An arginine on one of the target's helices stands at the center of this site, with hydrophobic side chains and glycine-containing loops nearby. The target is a Bacteroidota tRNA nucleotidyltransferase, and the binder is a 91-residue minibinder. All structures and binding effects here are computed estimates that only experiments could confirm.

Target: MSYNISSDSFQDPLLKPILESLSNYFLSIDVGFYVIGATARDLVLSYHGEKPGRATRDLDIAIAISNWEEFEAIKEGIVNINDFRKDVNQKQRFIFRDNYELDIVPFGDIMKEGDKVFWPPDEQVAISVLGFKEVGEAAEKYKIDEGVEIDVASLV

Starting binder: GPLTLEEAYRRFLRFDADLMDELDAEGDPDYRDVRFVFPPPREDPDGGWTITVYMNAPSSRARADLTERYEAAFARLSERAPGIRFRIIAQ

Each mutant is made from, and compared with, the baseline, meaning the best design so far. Mutated residues always belong to the binder, and the partners they touch to the target.

## Mutant 1: positions 21 and 56

D21->Q alters a first-helix residue that rests against target G53 and R54 and hydrogen-bonds to R54's backbone. N56->Y replaces a strand residue grazing S128. The pair is predicted to weaken binding. Y56 reaches F132 and the L130 backbone, but Q21 keeps only its R54 contact, perhaps being too long for this loop.

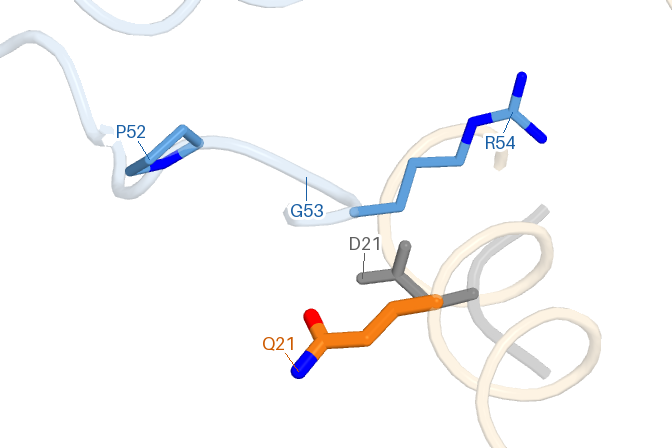
D21->Q beside target G53 and R54, with the old side chain gray, the new one orange and target residues blue. Dashes in these pictures mark polar contacts in a single prediction; the description keeps to bonds found in a majority of the models.

## Mutant 2: positions 6 and 24

E6->D shortens a helix residue that hydrogen-bonds to target H48 and touches L155, while D24->E lengthens one skimming R54. Predicted binding is essentially unchanged. D6 only brushes H48 and E24 stays peripheral, so E6's hydrogen bond seems dispensable.

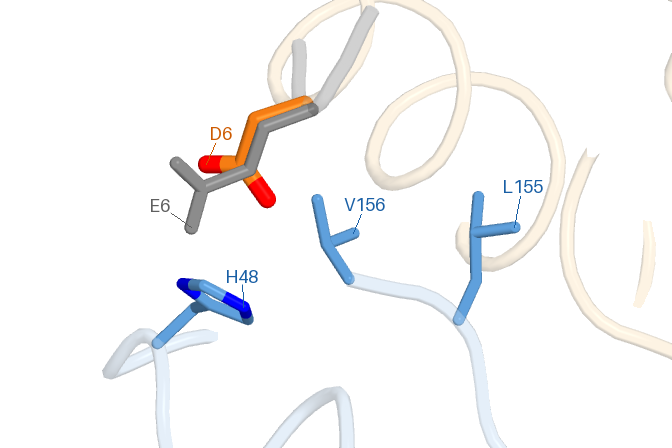
E6->D near target H48, L155 and V156.

## Mutant 3: positions 21 and 38

D21->E extends the aspartate at the target's G53–R54 loop, and F38->E charges a loop position that grazes V135. The result is a predicted loss. Like Q21, E21 gives up G53 and the backbone hydrogen bond despite keeping its charge, which suggests that length matters. However, E38 makes little contact and binder R42 loses its salt bridge to target E134, so the blame may be shared.

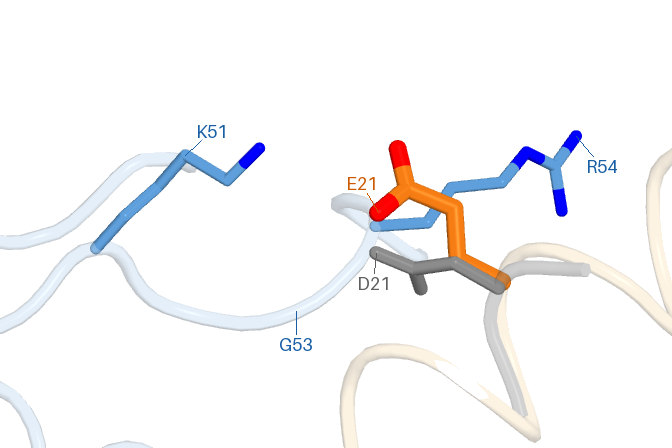
D21->E near target K51, G53 and R54.

## Mutant 4: positions 6 and 54

E6->L removes the hydrogen-bond partner of target H48. Y54->L replaces a strand tyrosine that lies against L130, G131 and E134 and hydrogen-bonds to E134. Both together are predicted to be tolerated. L6 still touches H48, and L54 keeps only G131. A new backbone hydrogen bond between binder F36 and target G37 may compensate.

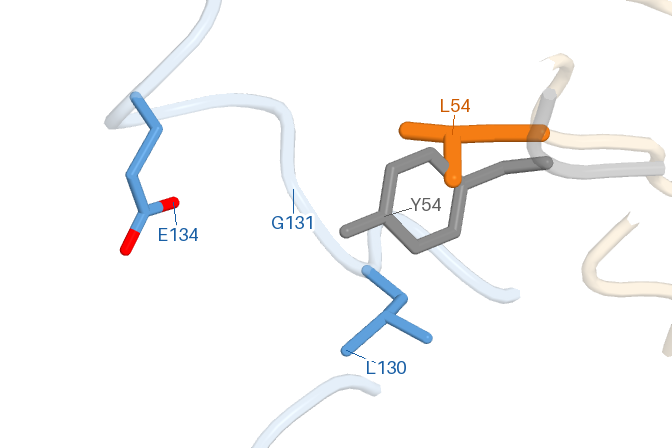
Y54->L beside target L130, G131 and E134.

## Mutant 5: positions 37, 56 and 87

V37->I enlarges a strand residue nestled against target F132 and V135. It comes with N56->H, at the fringe of S128, and R87->E, which has no lasting partner. The set is predicted to be harmless. I37 adds target I36 and H56 settles against S128, but losing the bridge from binder R42 to target E134 may offset this.

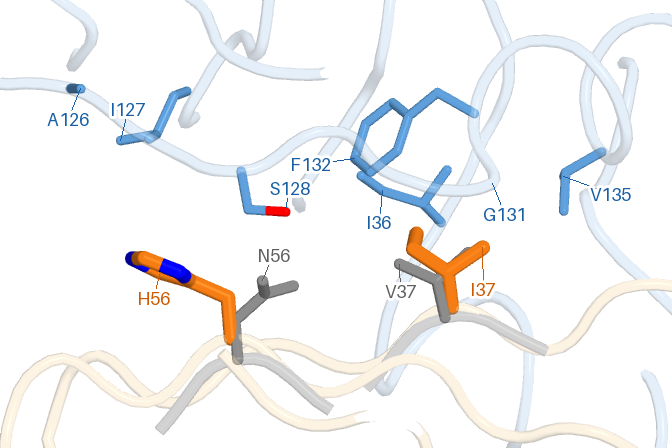
V37->I and N56->H near target I36, S128, F132 and V135.

## Mutant 6: positions 13 and 21

L13->I reshapes a helix residue touching target R41, V44 and L45, and D21->N neutralizes the aspartate at G53 and R54. Predicted binding holds steady. I13 retains only L45, while binder N56 gains contacts with target V129 and L130. N21 loses the hydrogen bond but, unlike glutamine or glutamate, keeps G53, hinting that size counts more than charge here.

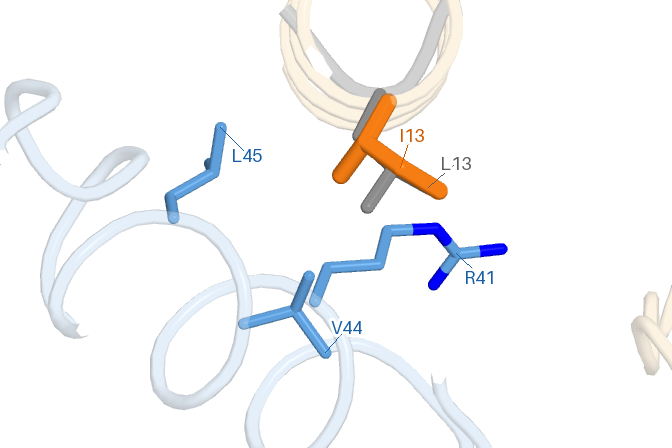
L13->I against target R41, V44 and L45.

## Mutant 7: positions 17, 37 and 40

A17->L enlarges a helix alanine lying against target R41. V37->K and P40->E put charges where the binder touches F132, V135 and A138. The combination is predicted to be severely damaging, and no reliable complex emerges. Crowding at R41 and charge against hydrophobic surface are plausible causes that cannot be separated.

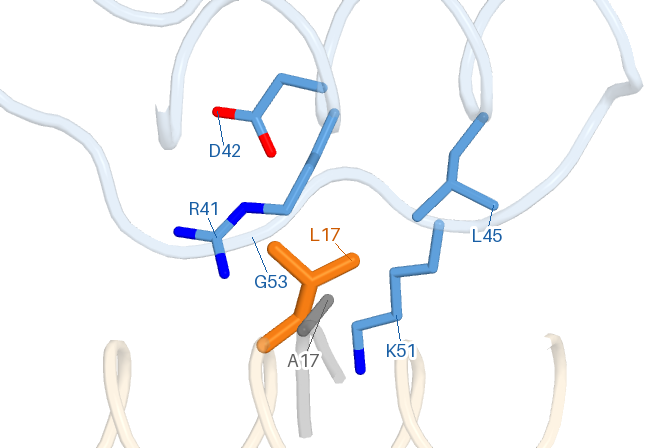
A17->L near target R41, D42 and L45.

## Mutant 8: positions 6, 16 and 40

E6->V changes the partner of target H48, D16->Y removes a helix salt bridge to R41, and P40->S replaces the loop proline on A138. Predicted binding is far weaker, with no trustworthy pose. Since position 6 accepts other changes, suspicion falls on leaving R41 unpaired or loosening the loop.

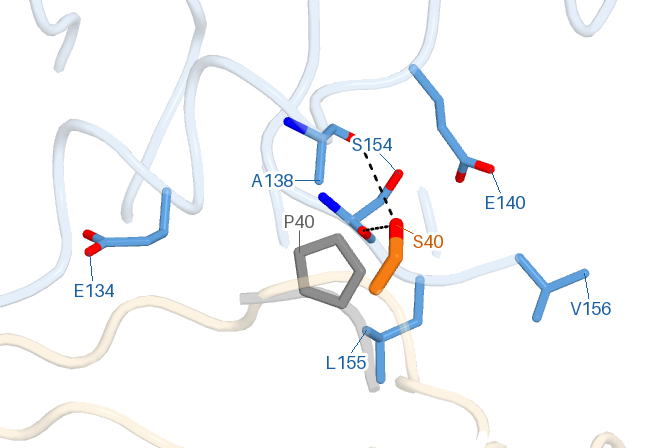
P40->S near target E134, A138 and L155.

## Mutant 9: positions 16 and 40

D16->L takes away the acid paired with target R41, and P40->F puts a large ring in place of the proline on A138. This is predicted to be harmful. L16 hardly reaches R41, and F40 meets G131 and V135 instead of A138. Either the lost charge pair or the added bulk could be responsible.

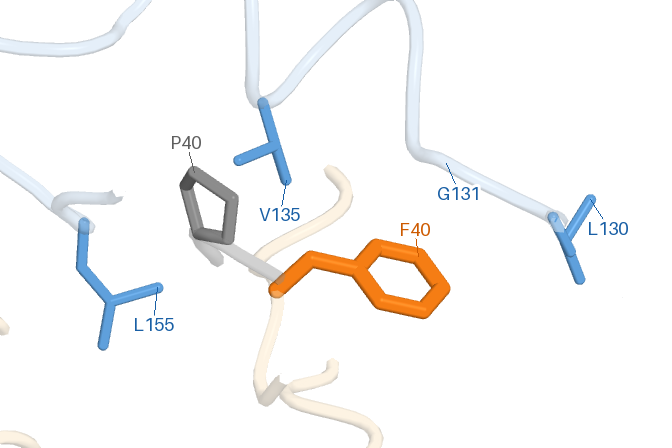
P40->F near target G131 and V135, with the old binder superimposed on the new pose.

## Mutant 10: positions 14, 17 and 91

R14->I removes a helix arginine that touches target L45, pairs with E50 and hydrogen-bonds to K51's backbone. A17->I adds bulk at R41, and Q91->E charges the strand residue hydrogen-bonded to S128. A large predicted loss follows, without a dependable pose. Isoleucine cannot make arginine's polar bonds and may not fit at position 17.

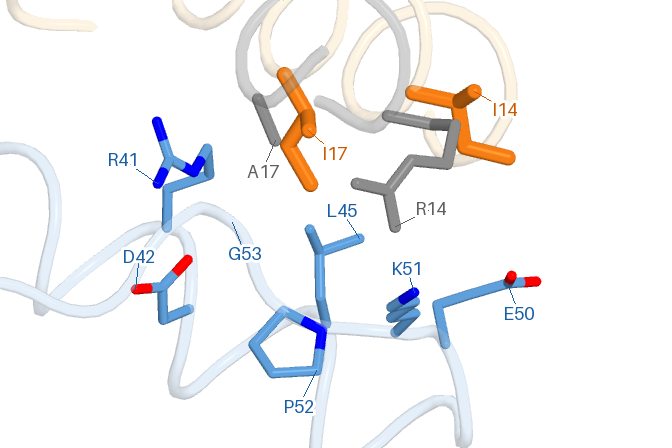
A17->I and R14->I near target R41, L45, E50 and K51.

## Mutant 11: positions 40 and 60

P40->A trims the proline on target A138, and S60->E changes a second-helix residue with no stable partner. These are predicted to be tolerated. A40 only skims E134, A138 and S154, and E60 remains unengaged. Proline itself therefore appears unnecessary, at least when its replacement is small and nonpolar.

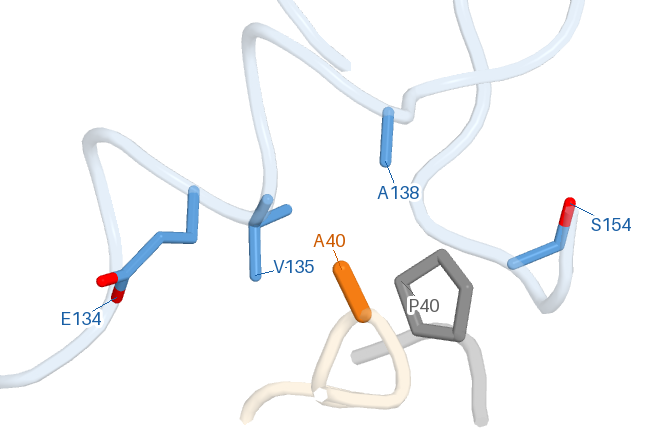
P40->A near target E134, A138 and S154.

## Mutant 12: positions 9 and 10

In the first helix, Y9->E replaces a ring on target L155, and R10->A removes an arginine that touches H48 and pairs with E50. The predicted effect is neutral. A10 keeps H48, while E9 hydrogen-bonds to H48 and the backbone of L155 and V156, possibly making up for the lost salt bridge.

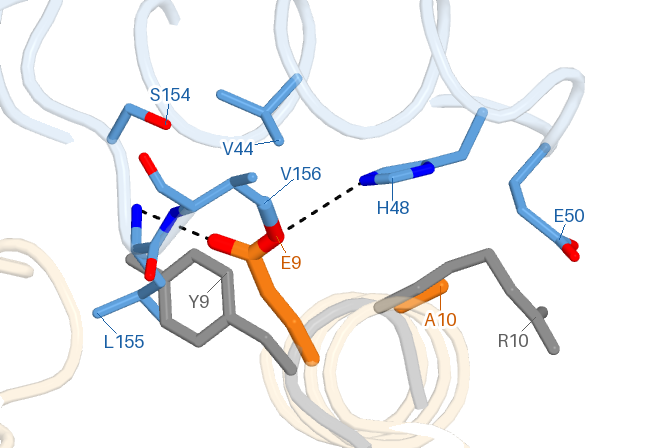
Y9->E and R10->A near target H48, E50, L155 and V156.

## Mutant 13: positions 14, 17 and 91

R14->L, A17->L and Q91->L put leucine at the contacts with target E50 and K51, R41, and S128, respectively. They are predicted to weaken binding greatly, and no credible pose is found. Every mutant that enlarges A17 fares this way, suggesting limited room, although none changes it alone.

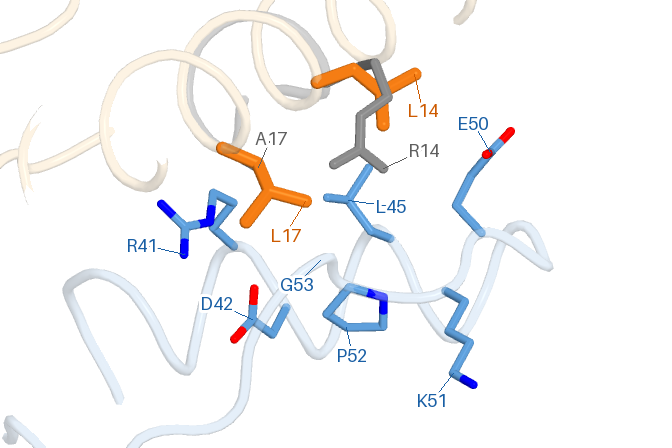
A17->L and R14->L near target R41, L45, E50 and K51.

## Mutant 14: positions 38 and 71

F38->Y adds a hydroxyl to the loop ring grazing target V135, and E71->R reverses a second-helix charge with no steady partner. The pair is predicted to be advantageous and becomes the baseline. Y38 now lies against target G37 and R41, and binder F36 forms a backbone hydrogen bond with target G37. R71 stays unengaged, so tyrosine is the likelier contributor, perhaps because it suits R41's polar surroundings.

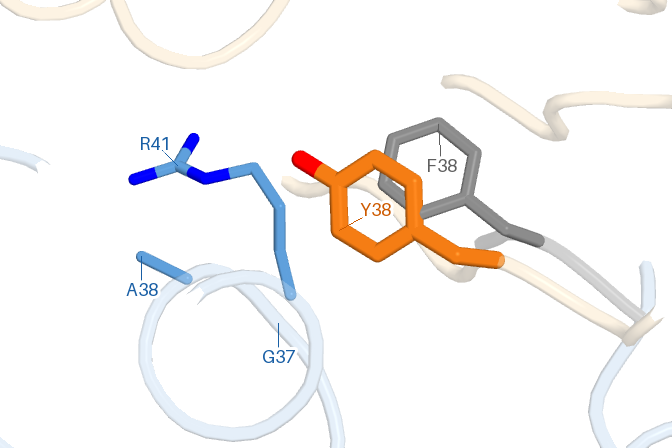
F38->Y beside target G37, A38 and R41.

## Mutant 15: positions 16 and 20

D16->S removes the salt bridge to target R41, while M20->D places an acid one helical turn along, where methionine only brushes R41. Predicted binding is stronger, and both mutations are carried forward. D20 takes over the salt bridge and binder Y38 gains a hydrogen bond to R41, though binder F36 loses its backbone bond. Unlike mutants 8 and 9, this one keeps R41 paired, possibly at a better angle.

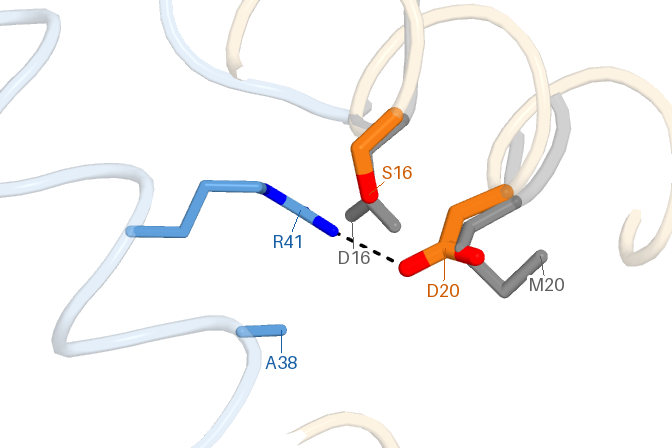
D16->S and M20->D beside target A38 and R41.

## Mutant 16: positions 37, 56 and 58

V37->I enlarges the valine now touching target G131, F132 and V135. N56->H replaces an asparagine now hydrogen-bonded to S128, and P58->R changes a loop residue without a steady partner. The set is predicted to be helpful and becomes the baseline. I37 adds target I36, while H56 lies along S128 to L130 and hydrogen-bonds to the backbone of both. R58 stays unengaged. The same isoleucine and histidine bring no predicted gain in mutant 5, so their value may depend on the accompanying mutations.

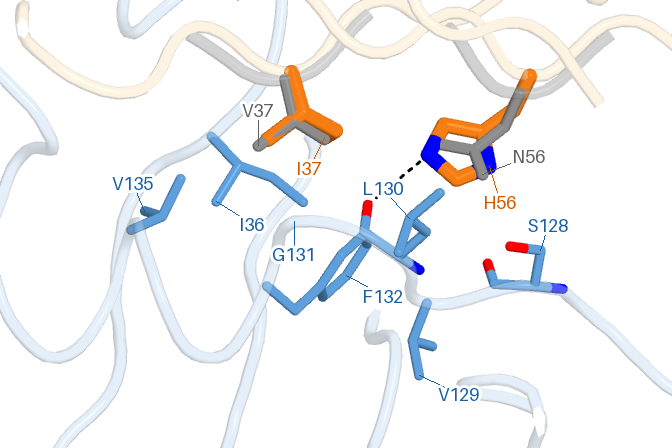
V37->I and N56->H near target I36, S128, L130, F132 and V135.

## What the predictions favor

Mutant 16 is the best design overall, with predicted binding far stronger than at the start and a confidently modelled interface. It carries D16->S, M20->D, V37->I, F38->Y, N56->H, P58->R and E71->R.

Final binder: GPLTLEEAYRRFLRFSADLDDELDAEGDPDYRDVRFIYPPPREDPDGGWTITVYMHARSSRARADLTERYRAAFARLSERAPGIRFRIIAQ

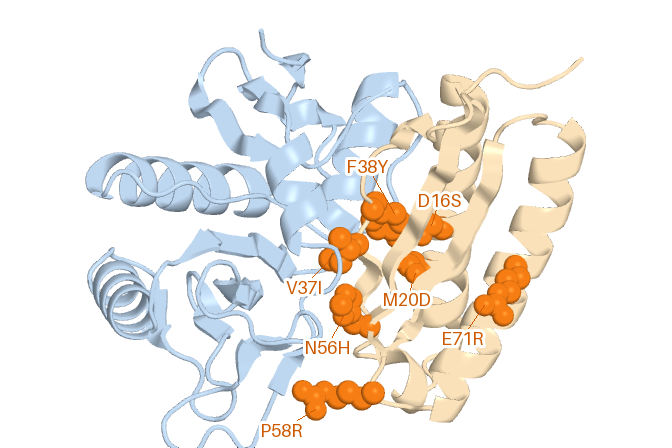
The final complex, with the target pale blue, the binder pale orange and side chains that differ from the start as orange spheres.

The predictions favor surrounding target R41 with an acid at binder position 20, a tyrosine at 38 and a small alanine at 17. They favor a hydrophobic residue at 37 for target I36, F132 and V135, and another at 13 for L45. Polar partners suit the target's loops: arginine at 14 for E50 and K51, short aspartate or asparagine at 21 for G53 and R54, and histidine at 56 for the backbone from S128 to L130. Binder positions 6, 9, 10 and 54 appear more forgiving.

Because mutations come in groups, the cautions are inferences. Avoid leaving target R41 without an acid, enlarging binder position 17, lengthening 21, making 14 hydrophobic, charging 37, or putting a bulky or polar side chain at 40.